# Side-chain replacements in a minibinder for a DUF1871 protein

The target is a DUF1871 domain-containing protein from Planctomycetia.

Target sequence: MADLYEVVREAVHTKWDPIGIGESALELGEYDSYVSGLCNLLRSNPSEVEVFGYLWIVETDSLGLMGNRQATEQFAKWLRELVST

Starting binder: SPMTPAERRREIRRLQEILDRAYGMEDTNVERLEAAERRGGPAGAREAAKRHNNIASTLRLIEYFERLLEEVLAQA

Predicted complex (target, then binder):
Amino acid sequence: MADLYEVVREAVHTKWDPIGIGESALELGEYDSYVSGLCNLLRSNPSEVEVFGYLWIVETDSLGLMGNRQATEQFAKWLRELVST
Amino acid sequence: SPMTPAERRREIRRLQEILDRAYGMEDTNVERLEAAERRGGPAGAREAAKRHNNIASTLRLIEYFERLLEEVLAQA
């Protein structure tokens, strides 16, 4: 079974990627600083809303983007399902 | 290896769109840095430090994609 950190790190860069960097995102590690905090949240048995809230703050406050609510909601759902099994 | 003209145009547009977002991120962080400096105090200082870090990180991203764009433009 893959390590939670590594699965989440890859997903943040390849499934979410809110800046839209694309193929190079993972190699650059652009979102690495948010992965440990996200993993800690995911280990706490969070609601989907709590996962979304973390991601939304990263997107709109930390990164300074306008935010893509639908994409971020879909990714939050995917993350919660990942750790619910 | 060389790209077709259509591939080159798409790559230039892709890189320009990423850079436009990154420039916007810098603008937002500079605005928030200025607001944090006006607020002052310990909370203002914490926010200003965050914004300085974000500005530096976004600059590295901009430099990376500006180099890629320069390379694609040079292939013509």

All structures here are predicted, and the binding outcomes are computed from them rather than measured.

## 1. R32Y + Y64G

Binder Arg32, in helix 1, forms a salt bridge with target Asp61 and hydrogen-bonds to the backbone of Thr60 and Asp61. Binder Tyr64, in helix 2, lies against target Ser24 and Leu28, hydrogen-bonding to the serine. The variant is predicted to bind far more weakly, and no reliable complex emerges. Losing a charge pair and an aromatic ring at once may be too much.

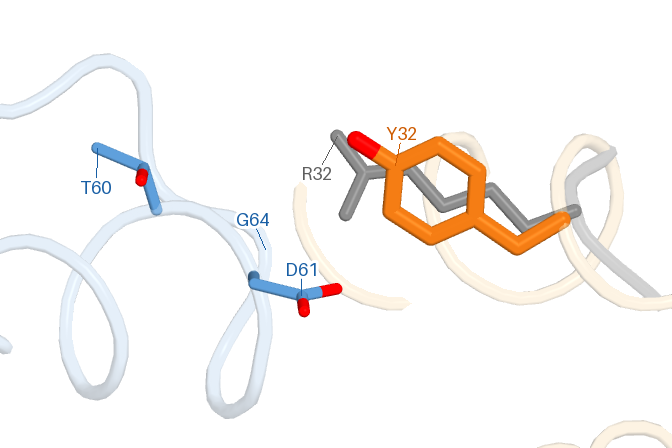
R32Y near target Thr60, Asp61 and Gly64, with the old side chain gray, the new one orange and target residues blue. The close-ups each come from a single predicted structure, whose polar contacts are dashed; only those that persist from model to model count as bonds in the text.

## 2. N54I

Asn54, in binder helix 2, hydrogen-bonds to the backbone of target Ser62. With isoleucine here, predicted affinity increases, and this variant becomes the parent. Ile54 packs against Ser62, while binder Asn29 gains a hydrogen bond to the backbone of target Leu63. Nonpolar contact may serve as well as the amide did, at less cost in shedding water.

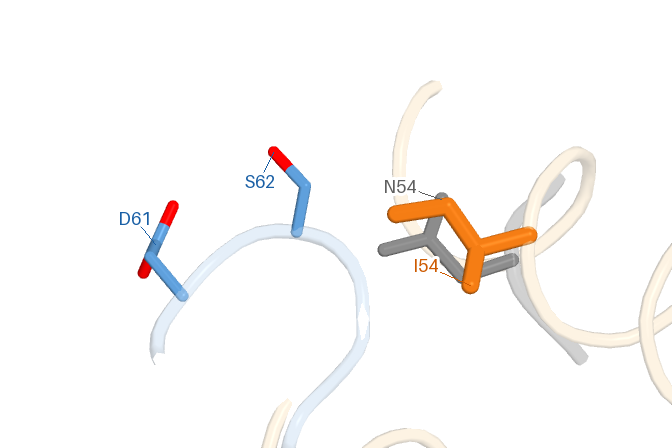
N54I beside target Asp61 and Ser62.

## 3. T28A + N29Q

In binder helix 1, Thr28 rests on target Gly64, and Asn29 bonds to the target's Leu63 backbone. The calculation favors the pair, and both replacements are carried forward. Ala28 still meets Gly64, and Gln29 hydrogen-bonds to the backbone of target Asp61 and Ser62, although binder Leu61 loses touch with target Ile21. Glutamine's longer reach is a plausible cause, but the smaller alanine may also contribute.

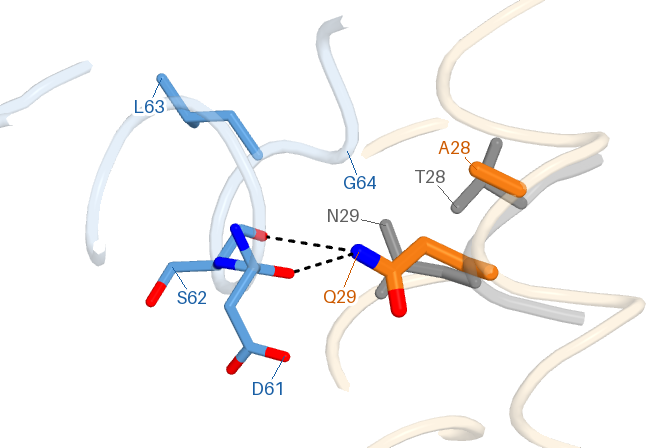
N29Q and T28A with target Asp61, Ser62, Leu63 and Gly64.

## 4. R21S + R32H

Arg21, in binder helix 1, packs against target Ile19 and hydrogen-bonds to its backbone, while binder Arg32 engages target Thr60 and Asp61. Predicted affinity decreases sharply, and the binder cannot be placed with confidence. Serine and histidine probably lack the reach and charge to stand in for the arginines.

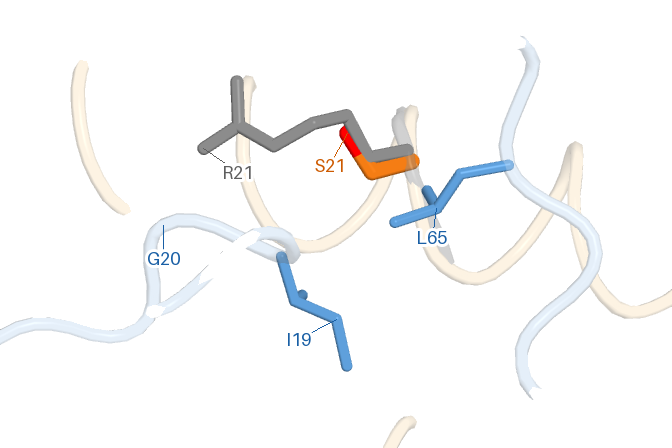
R21S, laid onto the parent's pose, near target Ile19, Gly20 and Leu65.

## 5. L61F + Y64R

In helix 2, binder Leu61 touches target Ile19 and Glu30, and binder Tyr64 touches target Leu28. Predicted binding is essentially unchanged, so the parent stays. Phe61 keeps the leucine's contacts and adds target Ile21, while Arg64 still lies against Leu28. Both seem to supply enough nonpolar surface, though opposing effects could be canceling.

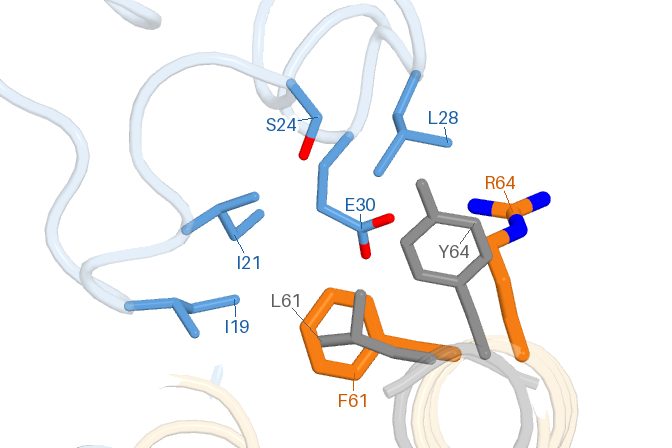
L61F and Y64R with target Ile19, Ile21, Ser24, Leu28 and Glu30.

## 6. E26L + L68K

Neither Glu26 in binder helix 1 nor Leu68 in helix 2 makes steady contact with the target. The variant is predicted to bind more tightly and becomes the parent. The new residues make no steady contact either, so the interface offers no direct explanation. Added positive charge might suit the acidic target, but that is conjecture.

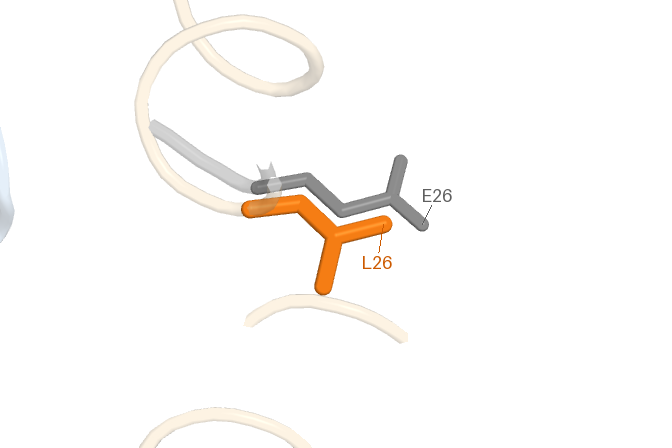
E26L, with no target residue close enough to draw.

## 7. D27A + P42E

Binder Asp27, in helix 1, and Pro42, in helix 2, have no lasting target partners. The calculation is indifferent to the pair, which is not kept. Ala27 and Glu42 also stay out of the interface, and the net charge is the same.

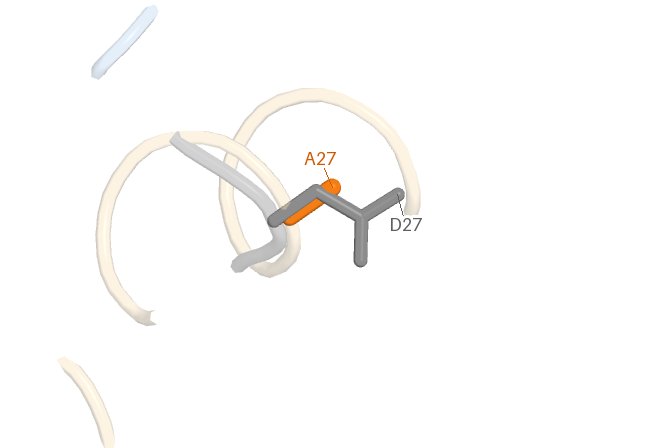
D27A, with no target residue within drawing range.

## 8. R21I + L61P

Binder Arg21 holds target Ile19, and in the current parent binder Leu61 packs only against target Glu30. The combination is computed to be strongly unfavorable. The binder shifts to a different pose, with Ile21 making no steady contact and Pro61 just grazing target Ile19 and Gly20. Isoleucine's side chain cannot donate a hydrogen bond, and proline may distort helix 2.

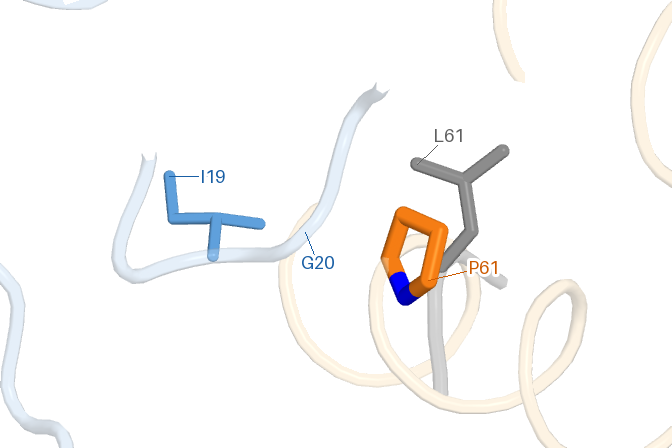
L61P near target Ile19 and Gly20, with the parent laid onto the new pose.

## 9. R14F + L61W

Arg14, in binder helix 1, hydrogen-bonds to the backbone of target Ile21, and binder Leu61 meets target Glu30. This variant is heavily disfavored by the calculation, which finds no dependable binding arrangement. Phenylalanine gives up the hydrogen bond, and tryptophan may be too bulky; either could be responsible.

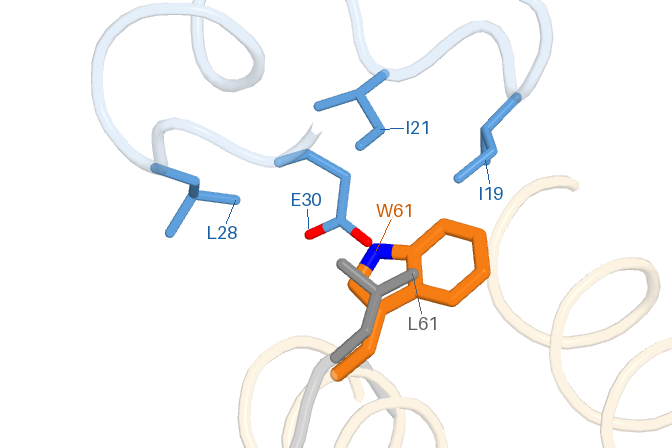
L61W, laid onto the parent's pose, among target Ile19, Ile21, Leu28 and Glu30.

## 10. N53D + E63D

Binder Asn53 and Glu63, both in helix 2, lack steady target contacts. Predicted affinity holds about level, and the parent is retained. Neither aspartate engages the target, which probably explains the tolerance.

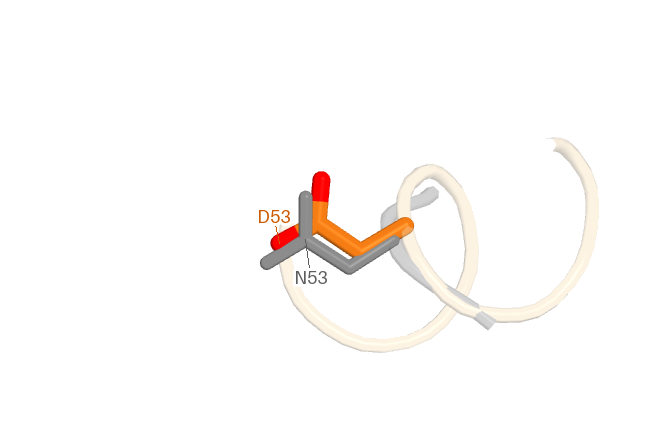
N53D, with no target residue near enough to show.

## 11. R21H + R32Q

Binder Arg21 bonds to the target's Ile19 backbone, and binder Arg32 to target Thr60 and Asp61. The variant is predicted to bind much more weakly. His21 keeps the backbone hydrogen bond but not the packing, and Gln32 only brushes Asp61. Binder Gln29 also loses its backbone bonds, and binder Lys50 its salt bridge to Asp61. This suggests that Arg32 steadies a wider polar network, although His21 may share the blame.

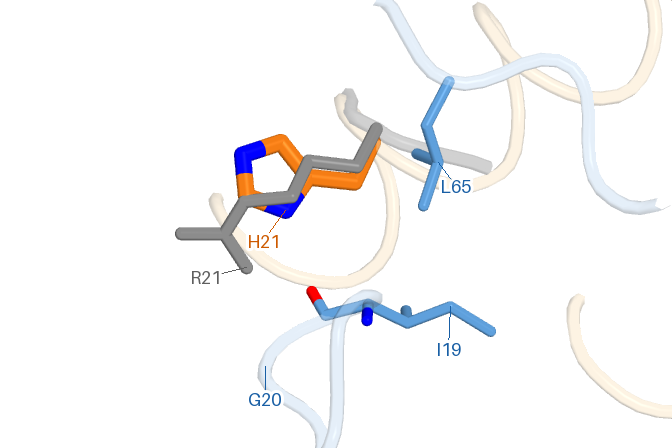
R21H beside target Ile19, Gly20 and Leu65.

## 12. I18T

Ile18, in binder helix 1, packs against target Ile21. Threonine is computed to be unfavorable. It hydrogen-bonds to the backbone of target Gly20, while binder Arg21 gains contact with target Leu65 and binder Tyr64 bonds to target Ser24. These additions apparently do not repay the lost packing between the isoleucines.

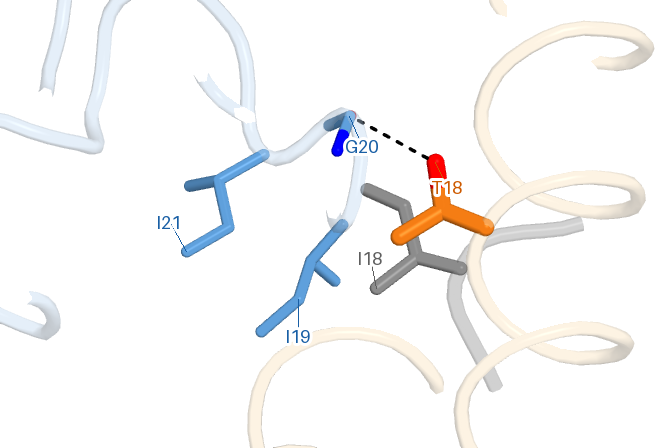
I18T with target Ile19, Gly20 and Ile21.

## 13. I18G + R21L

Binder Ile18 and Arg21 cover Ile21 and Ile19, respectively, in a target loop. Predicted affinity decreases steeply. Gly18 scarcely reaches target Ile19, and Leu21 packs against target Leu65 instead. Binder Arg14 gains a bond to the target's Gly20 backbone, and binder Tyr64 adds packing on target Ile21 and Ser24. Even so, the lost hold on the loop probably dominates, and glycine may also loosen the helix.

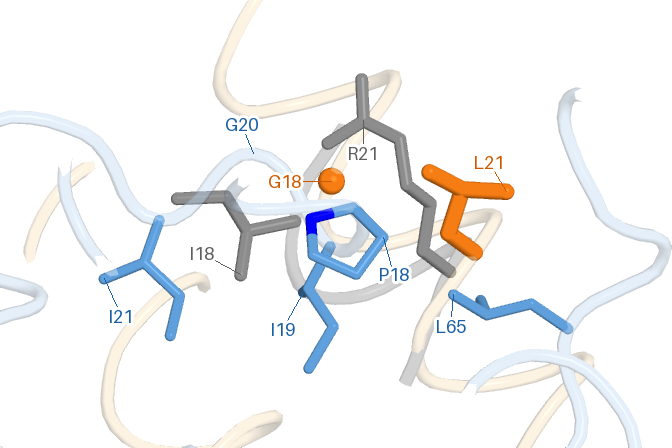
R21L and I18G with target Pro18, Ile19, Gly20, Ile21 and Leu65.

## 14. Q29M + L61W

Binder Gln29 hydrogen-bonds to the backbone of target Asp61 and Ser62, and binder Leu61 rests on target Glu30. The calculation strongly disfavors the variant and gives no trustworthy pose. Methionine cannot reproduce the amide's bonds. Tryptophan also appeared in variant 9, which hints at crowding without isolating it.

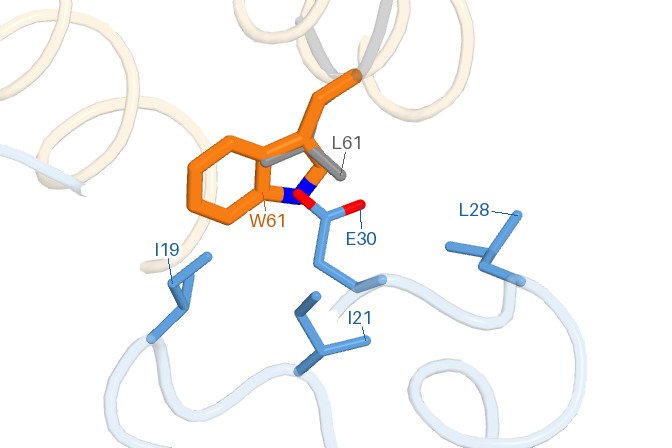
L61W, superposed on the parent's pose, near target Ile19, Ile21, Leu28 and Glu30.

## 15. R51F + I54N

In binder helix 2, Arg51 makes a salt bridge and a backbone hydrogen bond with target Asp61, and Ile54 packs against target Ser62. Computed affinity is about the same, and the parent stands. Phe51 lies against Asp61, Asn54 regains its bond to the Ser62 backbone, and binder Gln29 trades target Asp61 for Leu63. Arg51 thus seems dispensable, perhaps because other basic residues flank Asp61. Either Phe51 offsets the reversal at 54, or Ile54 matters less in this parent.

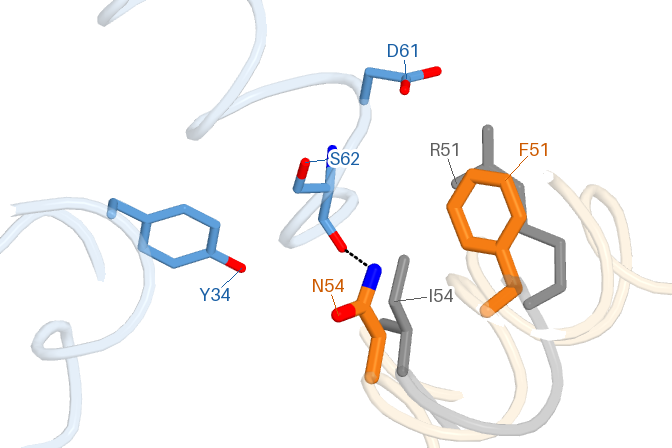
R51F and I54N with target Tyr34, Asp61 and Ser62.

## 16. M25I + L61K

Met25, in binder helix 1, nestles among target Ile19, Leu63 and Leu65, while binder Leu61 touches target Glu30. Binding is predicted to be far weaker, with no credible placement of the binder. Branched isoleucine may fit poorly where flexible methionine sat. Lysine could in principle pair with Glu30, but it also brings charge near the target's isoleucines.

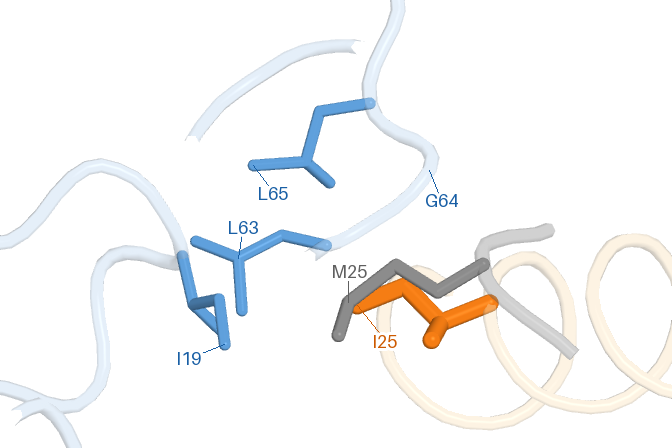
M25I near target Ile19, Leu63, Gly64 and Leu65.

## 17. G24N

Gly24, in binder helix 1, makes only glancing contact with target Gly64. The replacement is computed to be neutral and is not adopted. Asn24 is just as marginal, suggesting room for a side chain but little for it to grip.

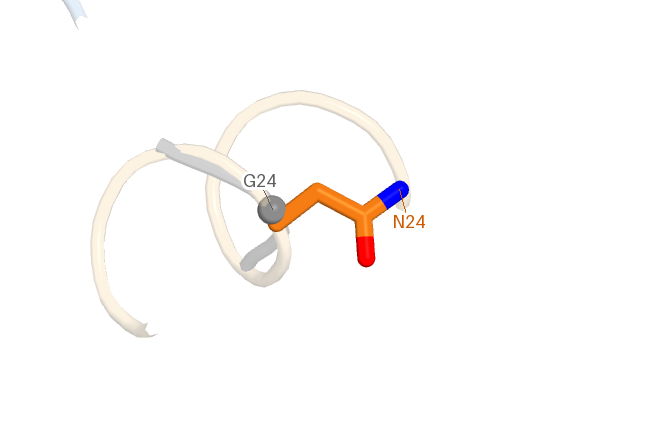
G24N, with no target residue close enough to draw.

## What the target wants from a binder

The best design is variant 6, carrying E26L + T28A + N29Q + N54I + L68K. It is predicted to bind far more tightly than the starting binder, through a confidently modelled interface.

Final binder: SPMTPAERRREIRRLQEILDRAYGMLDAQVERLEAAERRGGPAGAREAAKRHNIIASTLRLIEYFERKLEEVLAQA

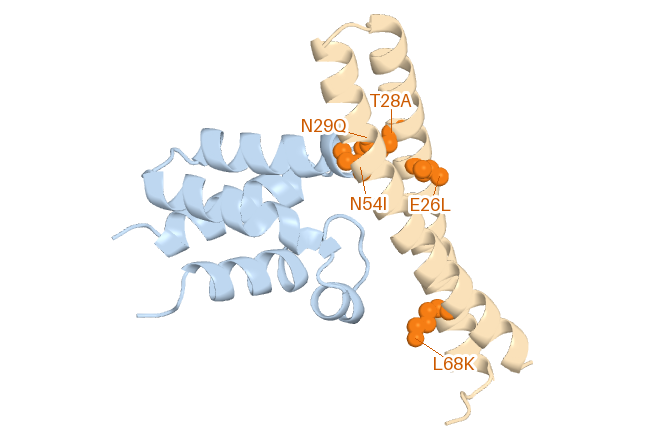
The final complex, with the target pale blue, the binder pale orange and side chains that differ from the start as orange spheres.

The predictions favor nonpolar cover for target Ile19, Ile21, Leu63 and Leu65, supplied by binder Ile18, Met25 and Phe65. Alongside them, binder Arg14 and Arg21 donate hydrogen bonds to the exposed loop backbone. Binder Leu61 and Tyr64 pack against target Glu30 and Leu28, with phenylalanine and arginine tolerated there as a pair.

Around target Thr60 to Gly64, the predictions favor long hydrogen-bond donors and positive charge from binder Gln29, Arg32 and Lys50, with Ala28 and Ile54 packing nearby. Binder position 51 appears more permissive.

The clearest thing to avoid is a smaller, polar residue at binder position 18. Every variant that replaces Arg21 or Arg32, or puts proline, tryptophan or lysine at 61, is also predicted to bind far more weakly. Those replacements always come in pairs, however, so their individual costs remain uncertain.